The target was an HTH marR-type domain-containing protein.

Target sequence: MALRRTGDLVIHEIDAGLSDFAVNFLQLSMLVAIASGRAHSPAGIAQKLDVDRAVVTRALDKLEANHFVQRRRSVDDRRNVLVSLTEPGAISFNKLCNVASAILRARLGKVPSGECEHLQCLLALVRGVSNV

Starting antibody Fv, numbered sequentially along each chain: VH: EVQLVQSGPELKKPGASVKVSCKASGYFLTGLEINWVRQAPGQGLEWMGWIELSDSETTYADDFKGRFVFSLDTSVSTAYLQISSLKAEDTAVYYCERRTGTSNWGQGTLVTVSS VL: DIQVTQSPSSLSASVGDRVTITCITSTDEDSDLNWYQQKPGKVPKLLISGNDRLQPGVPSRFSGSGSGTDFTLTISSLQPEDVATYYCLQAGRYVYTFGQGTKVEIK

All structures and effects on binding were computed rather than measured.

The first trial, VL Arg53Leu + Arg93Thr + Tyr94Glu, was predicted to be strongly deleterious. VL Arg53 and Arg93 had formed salt bridges with target Asp50 and Asp61, respectively, and VL Tyr94 had hydrogen-bonded to that same Asp61. The variant could not be placed reliably, but removing positive charges and adding a negative one probably suited these acidic partners poorly.

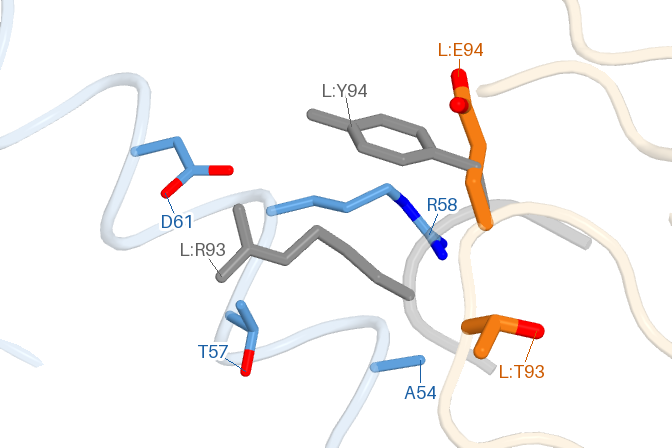
VL Arg93Thr + Tyr94Glu overlaid on the earlier pose near target Arg58 and Asp61, with old side chains gray, new ones orange and target residues blue. Here and below, any dashes link polar atoms that lie close in one sampled model; only those that persist from model to model count as bonds in the text.

With VH Leu32Ile, the modelled interface improved. The leucine had only grazed target Leu26, Val51 and Val55, whereas isoleucine settled against both valines in a shifted pose, suggesting that its branching fitted this hydrophobic patch better. This became the best design so far.

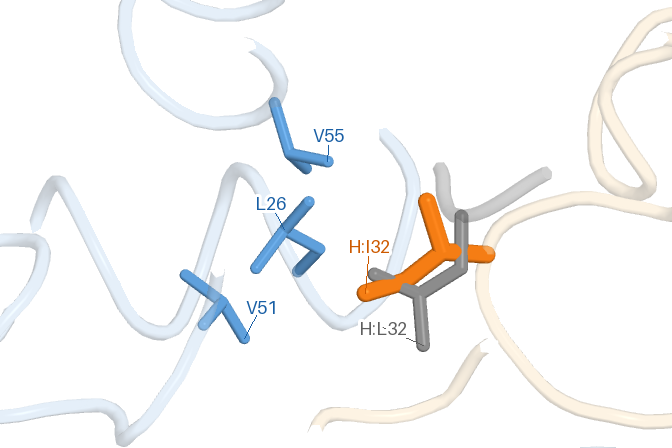
VH Leu32Ile beside target Leu26, Val51 and Val55.

VH Phe28Leu + Glu33Gln + Trp50Val + VL Asp32His was expected to give a weaker binder. The histidine met target Ala46 and Arg53, but target Arg58 lost its salt bridge to VH Glu33 and most of the contact supplied by VH Trp50. The contacts of VH Phe28 with target Leu9 and His12 also disappeared, so several losses may have contributed.

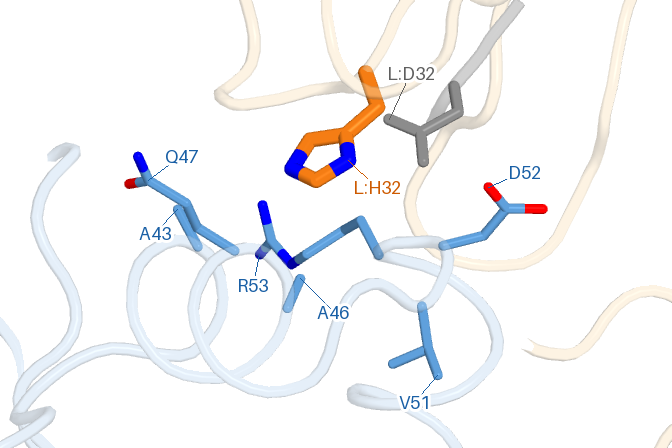
VL Asp32His near target Ala46, Asp52 and Arg53.

The modelled interface deteriorated sharply with VH Phe28Trp + Glu52Pro + Asp55Ala + VL Asp30Pro. VH Glu52 had paired with target Arg58 and Lys62, and VH Asp55 with the same lysine. Their uncharged replacements made no lasting contact, probably leaving this basic patch poorly complemented, while the tryptophan only brushed target His12.

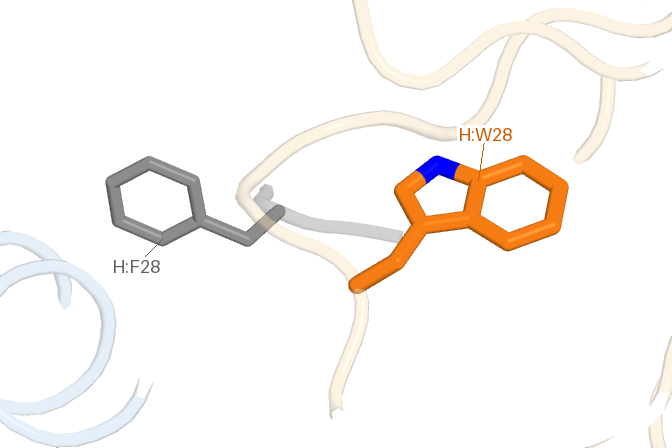
VH Phe28Trp, with the earlier binder superimposed on the new pose.

VH Tyr27Trp + Glu52Tyr + Glu57Asp + VL Asn34Arg was predicted to be highly deleterious. Both glutamates had formed salt bridges with target Lys62, and VH Tyr27 had rested against target Arg5. Losing an acid and shortening another may have hurt, but no dependable pose emerged to show the cause.

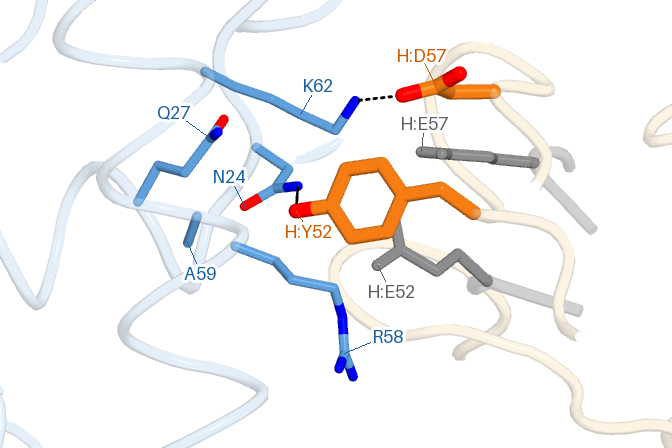
VH Glu52Tyr + Glu57Asp near target Arg58 and Lys62.

VH Tyr27Ile + Thr100Asn + VL Ala91Leu was predicted to be neutral and was not adopted. Isoleucine preserved the contact with target Arg5, asparagine found no stable partner, and the larger leucine reached target Asp52 without evident net benefit.

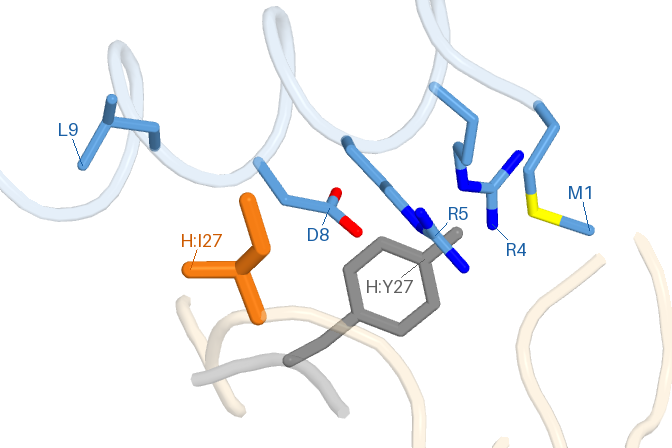
VH Tyr27Ile near target Arg5, Asp8 and Leu9.

The next trial, VH Tyr27Ile + Thr100Asn + VL Ala91Leu + Gly92Arg, was predicted to be beneficial, and all four mutations were carried forward. Only VL Gly92Arg distinguished it from the preceding trial, so the arginine made the difference in this background. Yet it merely skimmed target Ala54, as the glycine had. Its effect may have been indirect, since VH Ile32 gained contact with target Leu26 and the backbone of VL Asp30 now hydrogen-bonded to target Arg53.

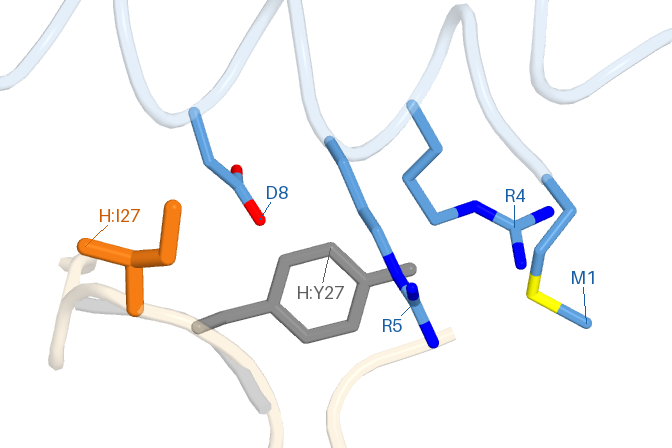
VH Tyr27Ile near target Arg4, Arg5 and Asp8.

A weaker binder was expected from VH Phe28Tyr + Glu33Leu + Glu52Ser + Glu57Asp, which adopted a different pose. Leucine removed the negative charge of VH Glu33 from beside target Asp52, but also its salt bridge with target Arg58. VH Asp57 paired with target Arg58 and Lys62, while the serine lost both partners. The reduced acidity facing these basic residues plausibly outweighed any relief of repulsion.

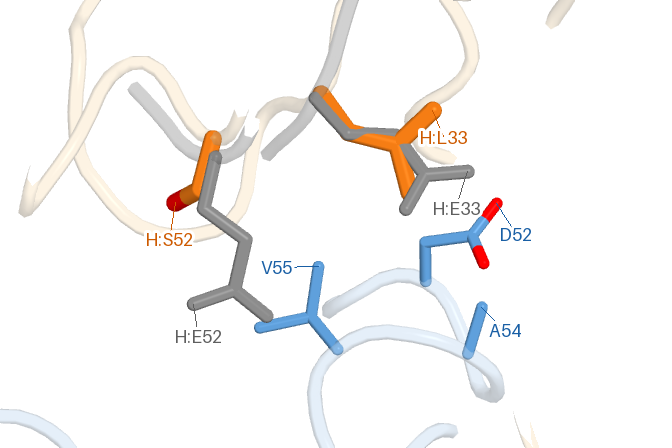
VH Glu33Leu + Glu52Ser near target Asp52, Ala54 and Val55, with the earlier binder superimposed on the new pose.

VH Ile32Phe + VL Asp30Leu + Asp52Thr improved the modelled interface and became the best design so far. Phenylalanine lay against target Leu26 and Val51, giving up Val55. VL Leu30 exchanged a salt bridge with target Arg53 for nonpolar contact with target Ala54 while keeping its backbone hydrogen bond, and VL position 52 remained without a steady partner. As the pose shifted, VH Val2 engaged target Asn131 and VH Leu29 met target Ile11. Better hydrophobic fit was a plausible explanation, although no single mutation could be credited.

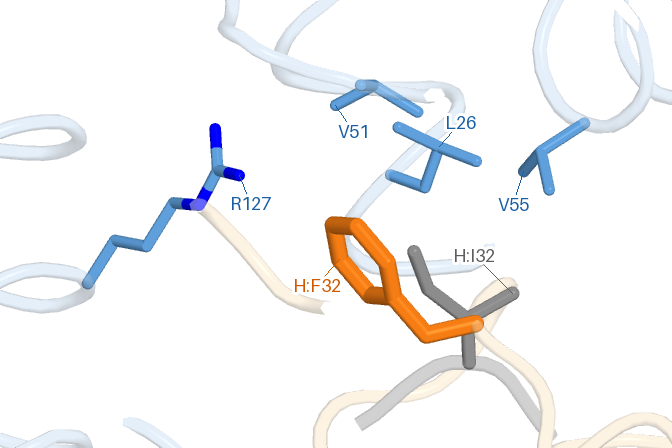
VH Ile32Phe among target Leu26, Val51, Val55 and Arg127.

VL Tyr96Ile alone was expected to produce a much weaker binder. The tyrosine had contacted target Ala54 and hydrogen-bonded to target Arg58, and isoleucine did neither. The site therefore appeared to need the reach of the ring, its hydroxyl group, or both.

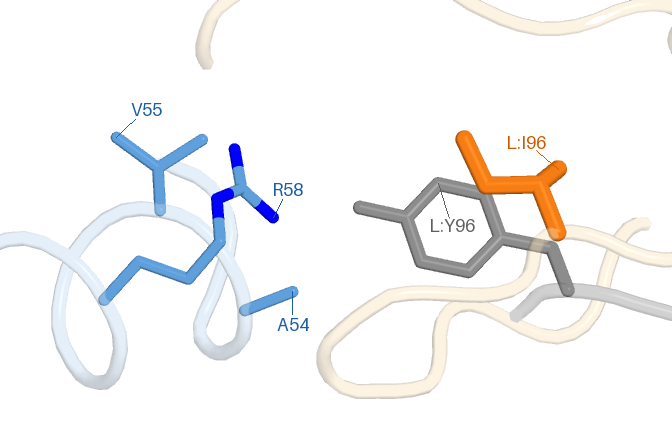
VL Tyr96Ile beside target Ala54, Val55 and Arg58.

After VH Gly26Ala + Leu29Phe + Ser54Asp, the modelled interface deteriorated. Phenylalanine failed to keep the leucine's contact with target Ile11, perhaps because the rigid ring fitted less well. The alanine remained peripheral, and the aspartate approached target Lys62 without forming a salt bridge.

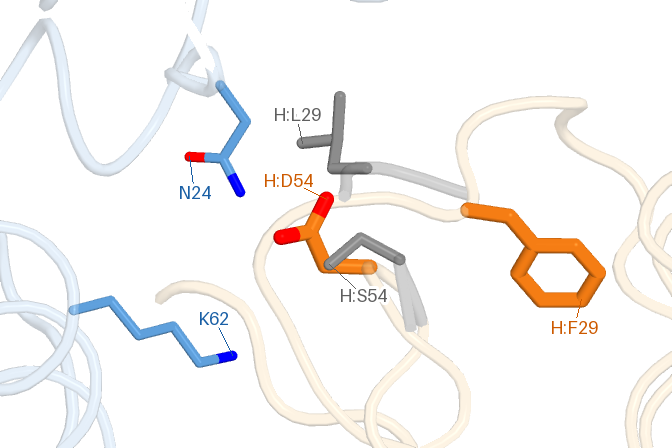
VH Leu29Phe + Ser54Asp with target Asn24 and Lys62, the earlier binder overlaid on the new pose.

VH Arg99Tyr was predicted to be severely deleterious. Tyrosine still lay against target Asp52, but offered a hydrogen bond in place of the arginine's salt bridge, and the pose shifted. This suggested that positive charge mattered here, particularly with the acidic VH Glu33 also close to that aspartate.

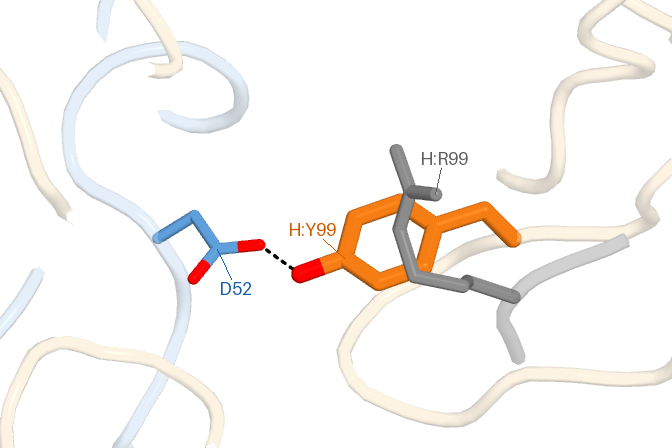
VH Arg99Tyr beside target Asp52, with the earlier binder overlaid on the new pose.

A far weaker binder was expected from VH Leu29Gly + Thr30Ser + Glu33Met + Ser54Leu. The smaller residues at VH positions 29 and 30 gave up close contact with target Ile11, Asp15 and Asn24, and methionine could not replace the salt bridge to target Arg58. All four new residues made only glancing contacts, apparently too little to compensate.

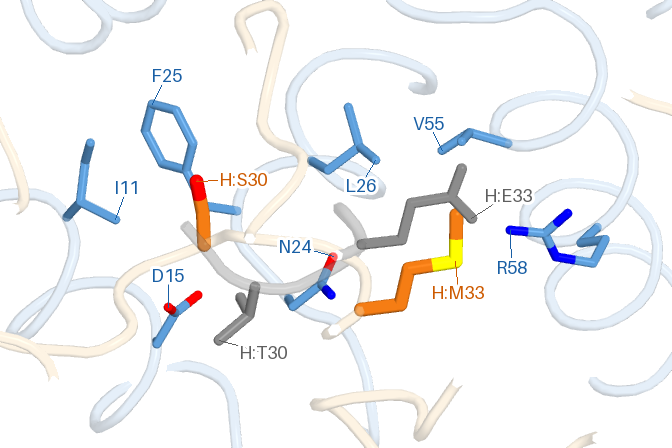
VH Thr30Ser + Glu33Met near target Asp15, Asn24, Val55 and Arg58.

VH Ile27Tyr + Asn100Thr + VL Asp32Ser, which restored two starting residues, was predicted to be deleterious. Although VH Asn100 had lacked a partner when introduced, in the best design so far it hydrogen-bonded to target Arg127 and Asn131, and threonine lost these bonds. The tyrosine kept contact with target His12 but traded Asp8 and Ile11 for Leu9, while the serine lost a hydrogen bond to the backbone of target Arg53.

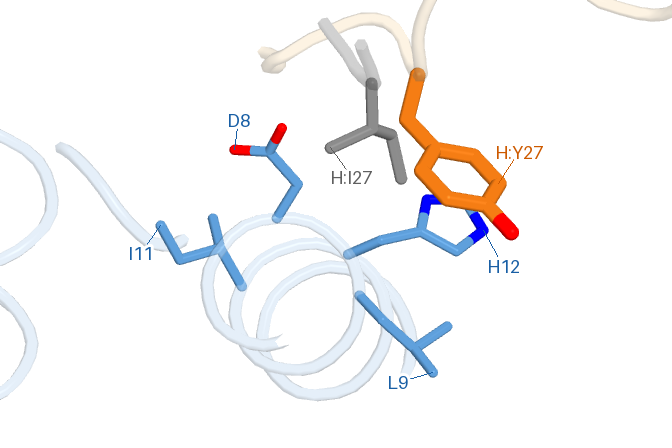
VH Ile27Tyr beside target Asp8, Leu9, Ile11 and His12.

With VH Ile27Tyr + Leu29Ser + Gly31Asn + Asn100Thr, the modelled interface deteriorated. VH Tyr27 gained a hydrogen bond to target Asp15, and VH Asn31 one to the backbone of target Leu26. These apparently did not offset losing the VH Leu29 contact with target Ile11 and the VH Asn100 bonds to target Arg127 and Asn131.

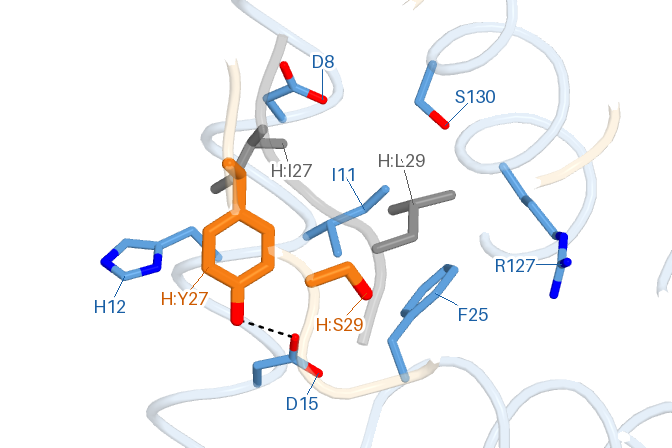
VH Ile27Tyr + Leu29Ser near target Asp8, Ile11, His12 and Asp15.

VH Thr30Ile was expected to weaken binding. Threonine had sat against target Asp15 and Asn24, whereas isoleucine made no persistent contact. A larger, wholly nonpolar side chain probably suited these polar neighbours less well.

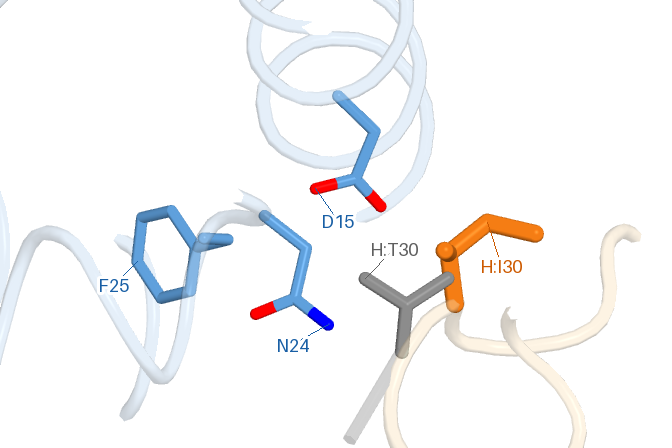
VH Thr30Ile near target Asp15, Asn24 and Phe25.

VH Phe32Leu + Asp55Leu + Gly101Ser was predicted to be strongly deleterious. VH Leu32 lost the ring's contacts with target Leu26 and Val51, and VH Leu55 touched target Lys62 without the former salt bridge. Serine lay against target Asp50 but lacked the glycine's backbone-to-backbone hydrogen bond. Any of these changes could have contributed.

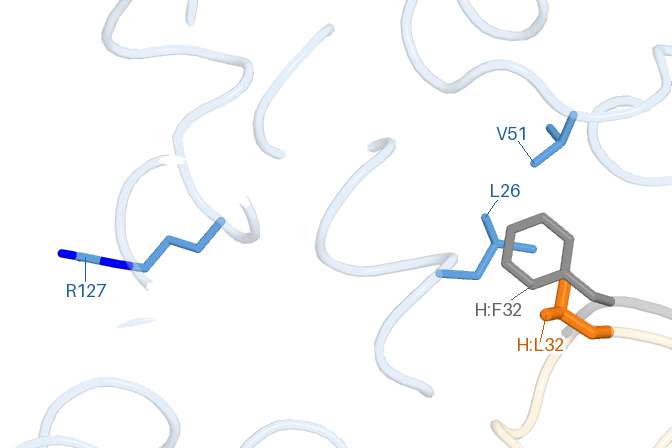
VH Phe32Leu near target Leu26, Val51 and Arg127.

The best design overall came from the ninth trial and was expected to be a much stronger binder than the starting antibody. It carried VH Tyr27Ile + Leu32Phe + Thr100Asn and VL Asp30Leu + Asp52Thr + Ala91Leu + Gly92Arg, and its interface was modelled with confidence.

Final sequence: VH: EVQLVQSGPELKKPGASVKVSCKASGIFLTGFEINWVRQAPGQGLEWMGWIELSDSETTYADDFKGRFVFSLDTSVSTAYLQISSLKAEDTAVYYCERRNGTSNWGQGTLVTVSS VL: DIQVTQSPSSLSASVGDRVTITCITSTDELSDLNWYQQKPGKVPKLLISGNTRLQPGVPSRFSGSGSGTDFTLTISSLQPEDVATYYCLQLRRYVYTFGQGTKVEIK

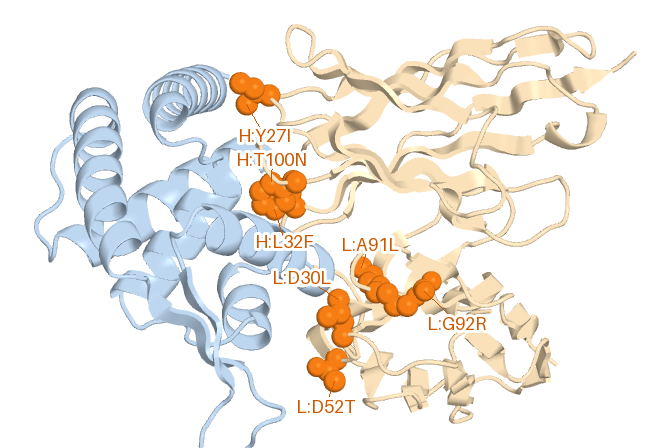
The final complex, with the target pale blue, the binder pale orange and side chains that differ from the start shown as orange spheres.

Taken together, the predictions favored a binder that complemented the charges between target Asp50 and Lys62. VL Arg53, VH Arg99 and VL Arg93 paired with target Asp50, Asp52 and Asp61, respectively, while VH Glu33 faced target Arg58, and VH Asp55 and Glu57 faced target Lys62. Single mutations gave the clearest support for a positive side chain at VH 99, a hydrogen-bonding aromatic at VL 96 and a small polar residue at VH 30.

Around this charged core, the predictions favored isoleucine or phenylalanine over leucine at VH 32, against the hydrophobic patch around target Val51, and arginine over glycine at VL 92, for reasons the contacts left unclear. Combined mutations lent more tentative support to aliphatic residues at VH 27 and 29 near target Ile11, and to asparagine at VH 100 near target Arg127 and Asn131. The changes to avoid were neutralizing the core salt bridges, replacing the aromatics beside target Arg58 with smaller aliphatic residues, and placing hydrophobic bulk against target Asp15 and Asn24.